Side-chain swaps in a minibinder against ApaG

Target, the bacterial protein ApaG: MDHLDPNRLIKIDVVTRFLPEQSDQESHRFVFAYDITISNQLNQPVQLLSRRWVVTDGNEHVQEIEGEGVVGEQPVIQPNESYQYTSGTVLATRVGSMYGHYTMETASGERFDAPIPAFTLAQPNALH

Starting binder: QWILFELFVLEEDEDGDDEKVTLTFKAPKDGSEEEIIAELKEKLGGNKYYEIFLSMLKDYLENQ

The predicted pose of the binder on its target:
């Protein structure tokens, strides 16, 4: 049987929210939260080691965020389980986008990148 | 079960350059809203980003 790439069995779901009470257009401050759910569909445990994000705002300024773990952890996600956390960021524009990857390792020692598909951060009225 | 929050921000350092900062907050999910907010205030109450975390927490708890 051919080896399947393990990243195909890591499902990453992102739900975004705008936080109007913490945002201020006059100071060019737009605060967003995004709920991330990482589901392990492999038949073995997987450990999240690090992440890399690319954030692009509406002025095409690009910021890269790199770090070990998430929320101060390198969680081990068991087969058929999910790991959920909430992250936030501050943009200078009403709209921006994010994408990236998690670097993960299976219990058998295989390292791989699980891609995070691009998603939009937007003030609700900015895309009408 | 845990409430797991992080925040990415840019801060100006002493030379006026942007510095990337990551802040985190963790709390057990089984506390009352009042207890979880009290823990947030204890851990981050003096931090200039406290209000962002409080808004994230209130929004999270309303959508549970």
């Amino acid at each position: 049987m051919d080896h399947l790439d393990p990243n195909r069995l890591i499902k990453i779901d992102v739900v975004t929210r705008f936080l109007p009470e913490q945002s201020d257009q006059e100071s060019h401050r737009f605060v967003f939260a995004y709920d991330i759910t990482i589901s392990n569909q492999l038949n073995q445990p997987v450990q999240l080691l690090s992440r890399r994000w690319v954030v692009t705002d509406g002025n095409e300024h690009v910021q890269e965020i790199e770090g070990e773990g998430v929320v101060g952890e390198q969680p081990v996600i068991q087969p058929n389980e999910s790991y959920q956390y909430t992250s936030g960021t501050v943009l200078a524009t009403r709209v921006g986008s994010m994408y990236g990857h998690y670097t993960m390792e299976t219990a058998s020692g295989e390292r791989f990148d699980a891609p995070i598909p691009a998603f939009t951060l937007a003030q609700p009225n900015a895309l009408h | 079960q845990w409430i797991l929050f992080e925040l990415f921000v840019l801060e100006e350092d002493e030379d006026g350059d942007d510095e990337k900062v990551t802040l985190t907050f963790k709390a057990p999910k089984d506390g009352s809203e009042e207890e979880i907010i009290a823990e947030l205030k204890e851990k981050l109450g003096g931090n200039k980003y406290y209000e962002i975390f409080l808004s994230m927490l209130k929004d999270y708890l309303e959508n549970q």

All structures here were modeled, so the binding outcomes are predictions rather than measurements.

Trial 1. F5Y changed a residue in the binder's first strand that rested on target T86. The predicted hold on the target was far looser, and no reliable pose emerged. The added hydroxyl may have been hard to accommodate.

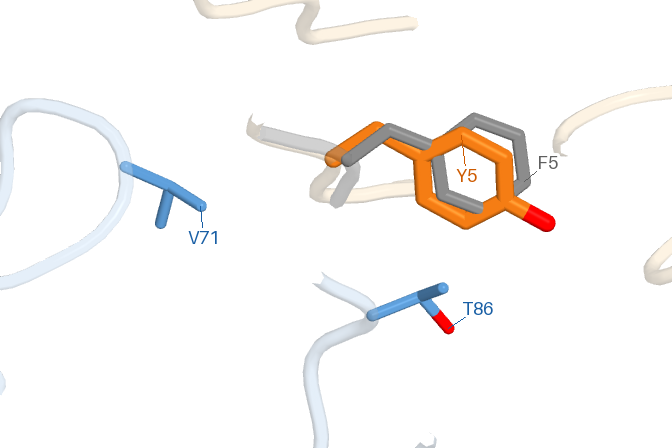
F5Y near target V71 and T86, with the old side chain gray, the new one orange and target residues blue. Throughout, dashed lines are the polar contacts of just the one model drawn; the text goes by what most predictions agree on, which may be fewer bonds.

Trial 2. E6V+F8I+K20Q replaced E6, salt-bridged to target R51; F8, against target R51, W53 and I65; and K20, hydrogen-bonded to the target's E64 backbone. Predicted engagement faded sharply, leaving the pose uncertain. Losing the salt bridge was one plausible cause among several.

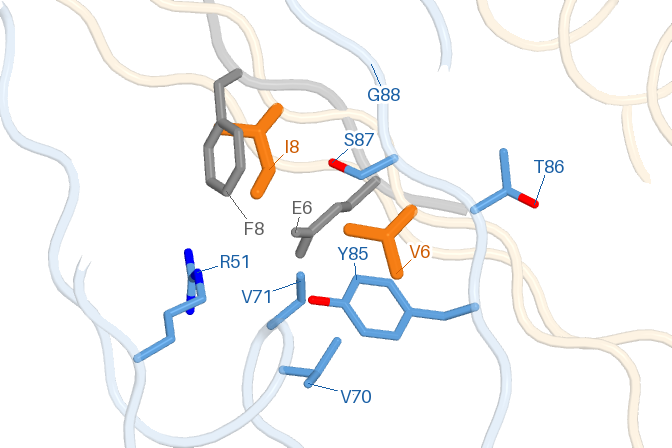
E6V+F8I with target R51, V71 and Y85 through G88.

Trial 3. F5L revisited the contact with target T86. Versus the starting design, this was predicted to be the stronger binder, and it became the current lead. L5 still touched T86, while binder F8 gained a backbone hydrogen bond to target V90. The smaller side chain perhaps let the strands pair more fully.

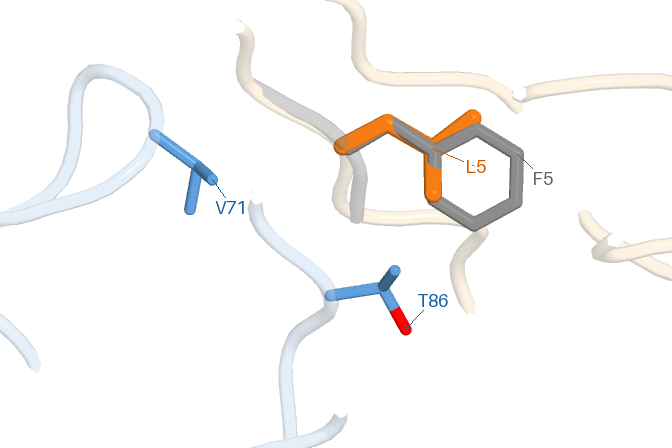
F5L beside target V71 and T86.

Trial 4. F8L+L10Y+S55R altered two strand residues touching target I65 and a helix residue against target Q22. Predicted affinity rose, and all three swaps were carried forward. L8 kept I65 but left target R51 and W53, Y10 hydrogen-bonded to the target's E64 backbone, and R55 reached target L19. The longer side chains at 10 and 55 may have helped, though neither was tested alone.

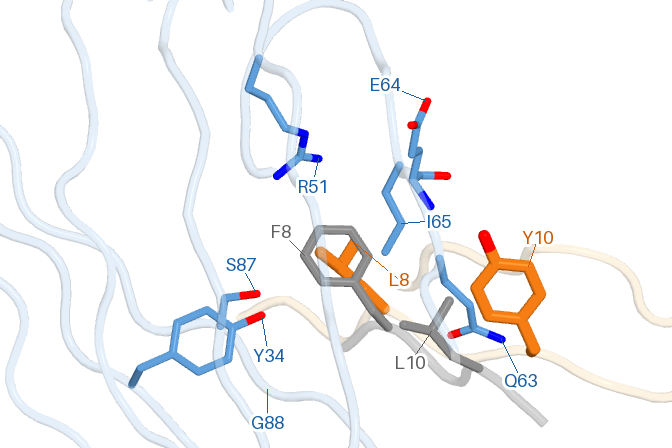
F8L+L10Y with target R51, Q63, E64 and I65.

Trial 5. E6W+V9K+D59F removed the salt bridges from E6 to target R51 and D59 to target R17, and replaced the valine on target V90. The combination badly hurt predicted binding and gave no dependable pose. Both arginines losing their acidic partners was a likely factor.

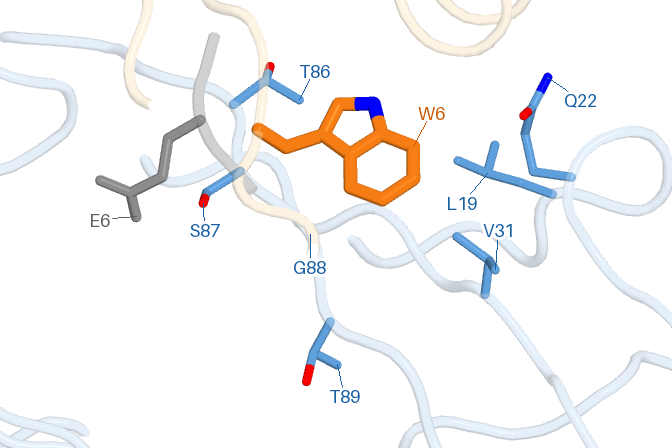
E6W with target V31 and T86 through T89.

Trial 6. L8N+Y10P+R55T changed L8 on target I65, Y10 on target Q63 through I65, and R55 on target L19 and Q22. The modeled grip loosened greatly. N8 hydrogen-bonded to target Y34 and S87 and T55 kept both neighbors, but P10 only grazed target V90. Proline, which lacks a backbone NH and suits strands poorly, was the main suspect.

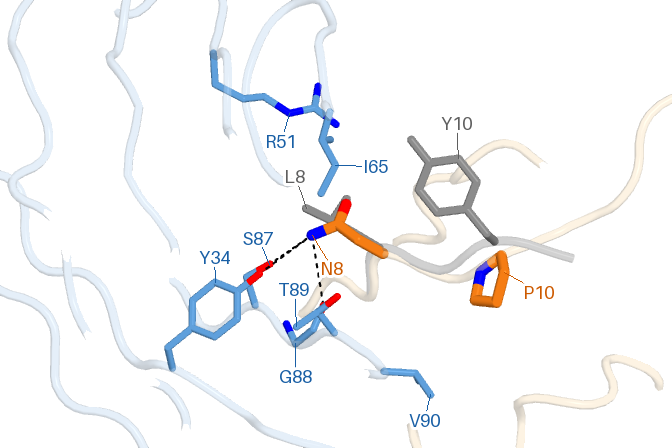
L8N+Y10P with target Y34, I65, S87 and V90.

Trial 7. E6R+L8I+K26R involved the salt bridges from E6 to target R51 and K26 to target E73, plus L8's contact with target I65. Engagement was predicted to weaken drastically, and the model found no convincing placement. An arginine facing R51 probably turned attraction into repulsion.

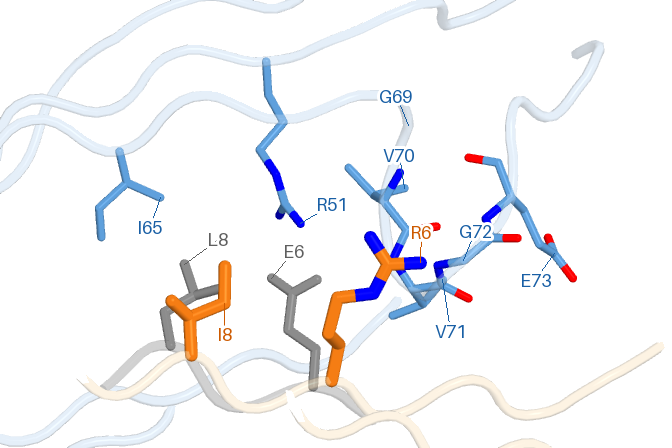
E6R+L8I overlaid on the earlier design's pose, with target R51, I65 and V71.

Trial 8. L7M+K26Y+I52T replaced L7 on target G88, K26 on target V71 and E73, and helix residue I52 on target Q22 and V31. Versus the current lead, it was predicted to bind far more weakly. M7 kept G88, Y26 kept only V71, and T52 hydrogen-bonded to Q22 but left V31. Giving up that hydrophobic contact may have contributed.

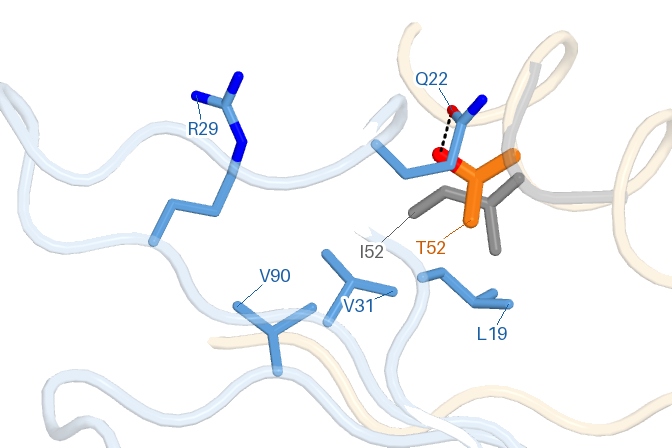
I52T near target Q22 and V31.

Trial 9. L4I+L8H+Y10L changed L4, nestled against target V71, Y83 and Y85, and the two strand residues on target I65. Predicted affinity fell. I4 kept its neighbors and H8 hydrogen-bonded to target S87, but L10 retained only target Q63. Losing tyrosine's reach to the target's E64 backbone could have been part of the cost.

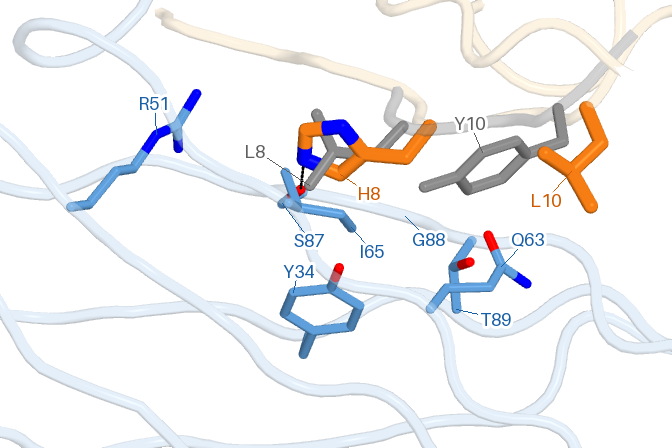
L8H+Y10L with target Q63, I65 and S87.

Trial 10. T24S trimmed a second-strand residue touching target V71. It neither helped nor hurt predicted binding appreciably, so the current lead stayed. S24 still touched V71, suggesting the methyl group added little.

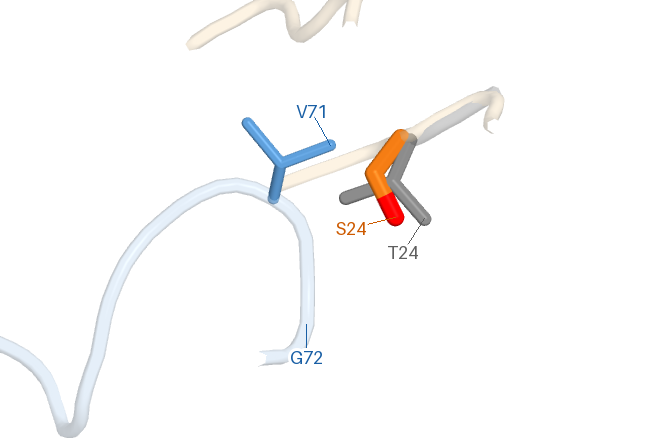
T24S beside target V71 and G72.

Trial 11. L7T+K20M+I52F altered L7 on target G88, K20 on target I65 and E66, and I52 on target Q22 and V31. The computed hold became much looser, with no trustworthy pose to inspect. A polar residue at 7 or crowding at 52 were possible causes.

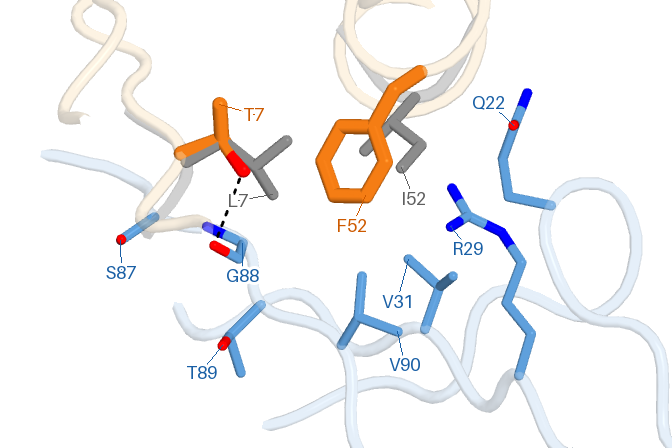
L7T+I52F with target Q22, V31 and G88.

Trial 12. K26S removed the lysine that lay on target V71 and salt-bridged to target E73. Predicted engagement remained about steady, and the swap was not kept. S26 made no lasting target contact, so this bridge appeared dispensable, perhaps because water competed for the charges.

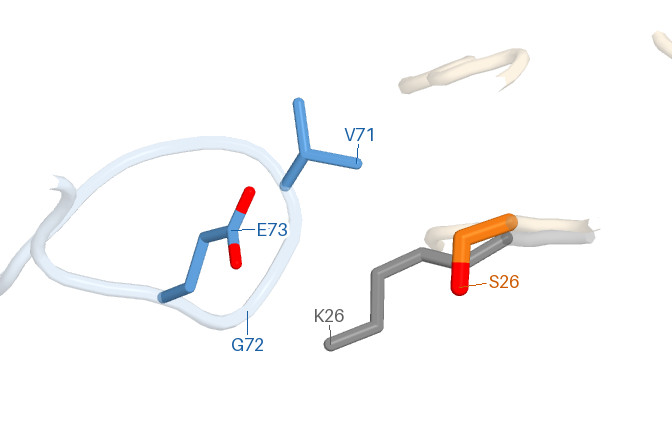
K26S near target V71, G72 and E73.

Trial 13. L4V shortened the side chain against target V71, Y83 and Y85. It was predicted to be a weaker binder than the current lead. V4 lost Y83, and binder E6 lost a hydrogen bond to the target's V71 backbone. Valine was probably too short to fill this hydrophobic patch.

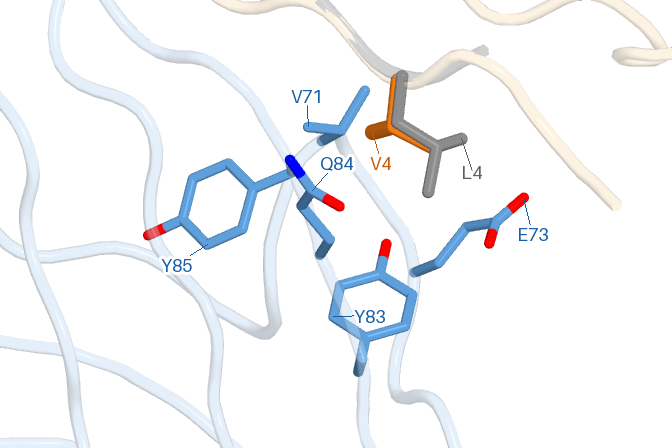
L4V with target V71, Y83 and Y85.

Trial 14. L7V+L8F+K26V replaced L7 on target G88, L8 on target I65, and K26 on target V71 and E73. Computed affinity dropped steeply. F8 reached target W53 and M98 and V26 kept V71, but V7 scarcely met the target, and binder Y10 lost its bond to target E64. Sparse packing at 7 and a displaced Y10 may have outweighed the gains.

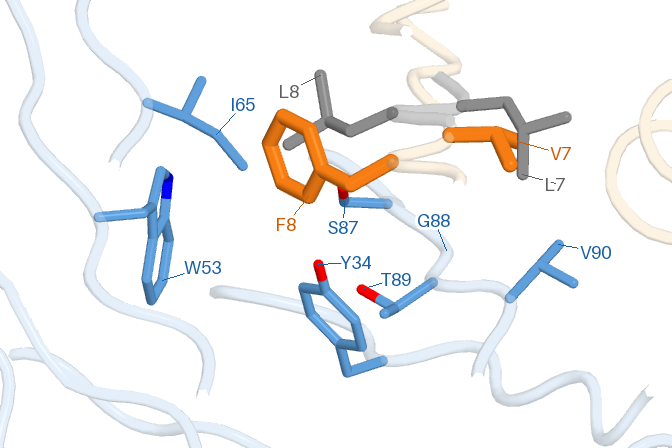
L7V+L8F with target W53, I65, G88 and V90.

Trial 15. L7F+L8N+K20L changed L7 on target G88, L8 on target I65, and K20, which touched I65 and hydrogen-bonded to the target's E66 backbone. The set helped predicted binding and became the current lead. F7 spread across target V31, G88, T89 and V90, N8 hydrogen-bonded to target R51 and S87, and L20 kept I65. Glycine's lack of a side chain plausibly left room for the ring, though credit could not be divided. N8's presence here suggested it was not the main problem in trial 6.

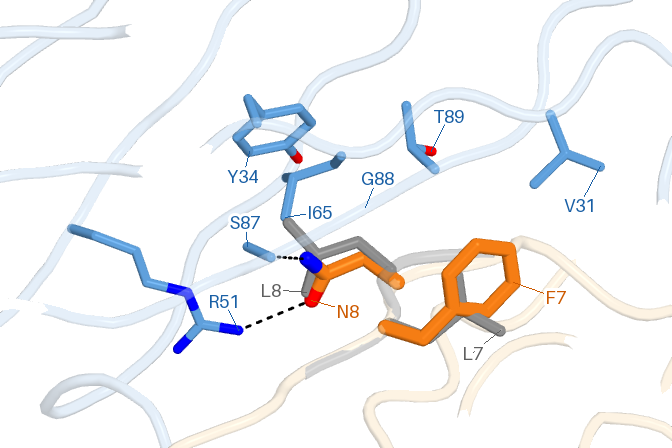
L7F+L8N with target V31, R51, S87, G88 and T89.

Trial 16. D59Q neutralized the helix residue salt-bridged to target R17. The predicted hold was looser. Q59 still hydrogen-bonded to R17, and binder M56 slipped off target T86. A neutral amide apparently could not replace the charge pairing.

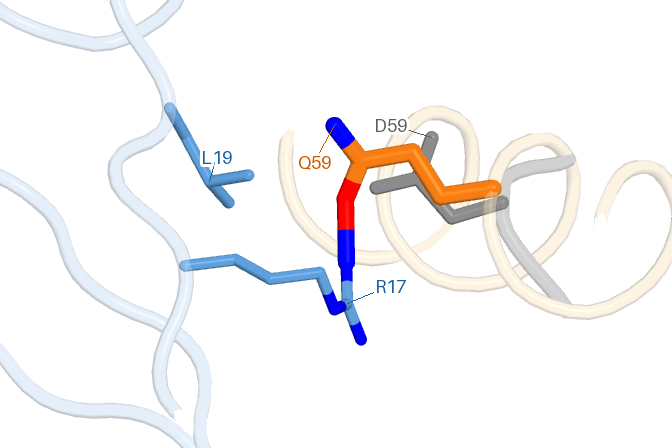
D59Q beside target R17 and L19.

Trial 17. L20Y+E51S+M56Q replaced L20 on target I65, E51 at the fringe of target Q22, and M56 on target A33 and T86. Modeled engagement faded markedly. Y20 added target Q63 and E64 while binder Y10 lost E64, S51 had no stable contact, and Q56 only brushed the target. Competition between the tyrosines or the loss of methionine's packing could have been responsible.

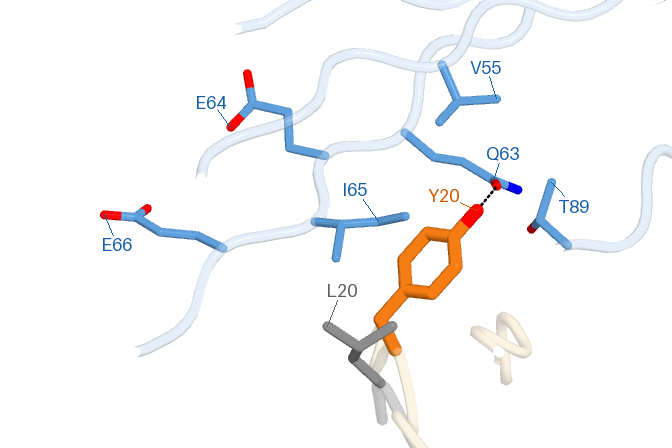
L20Y with target Q63 through E66.

The best design came from trial 15. It carried F5L+L7F+F8N+L10Y+K20L+S55R and was predicted to bind far better than the start, with a confidently modeled interface.

Final binder: QWILLEFNVYEEDEDGDDELVTLTFKAPKDGSEEEIIAELKEKLGGNKYYEIFLRMLKDYLENQ

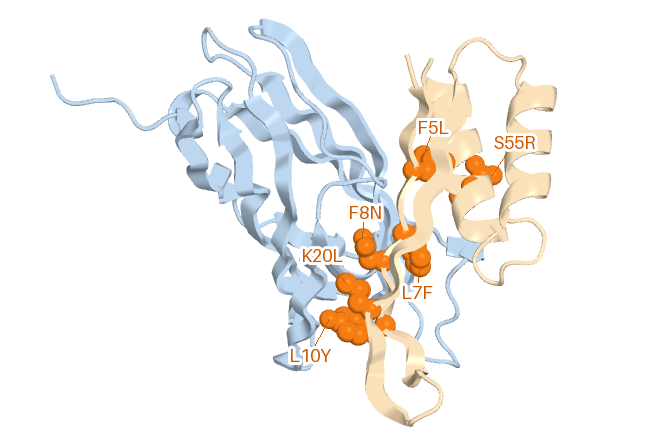
The final complex, with the target pale blue, the binder pale orange and side chains that differ from the start as orange spheres.

The predictions favored a binder whose first strand paired backbone to backbone with target T86 and G88. Along that strand, they preferred leucine over valine at 4, against target V71, Y83 and Y85, and leucine over either aromatic tried at 5. The best design also had an acid at 6 for target R51, an aromatic at 7 over target G88, a small amide at 8 for target R51 and S87, tyrosine at 10 for target E64, and leucine at 20 on target I65, although these were only tested in groups.

On the binder's helix, the predictions favored an acid at 59 for target R17 and, less certainly, hydrophobic residues at 52 and 56 for target V31 and A33, with arginine at 55 along target L19 and Q22. Binder positions 24 and 26 each tolerated serine. The changes to avoid were tyrosine at 5, valine at 4 and loss of the charge at 59, and probably also replacing E6, shrinking residue 7 or putting proline at 10.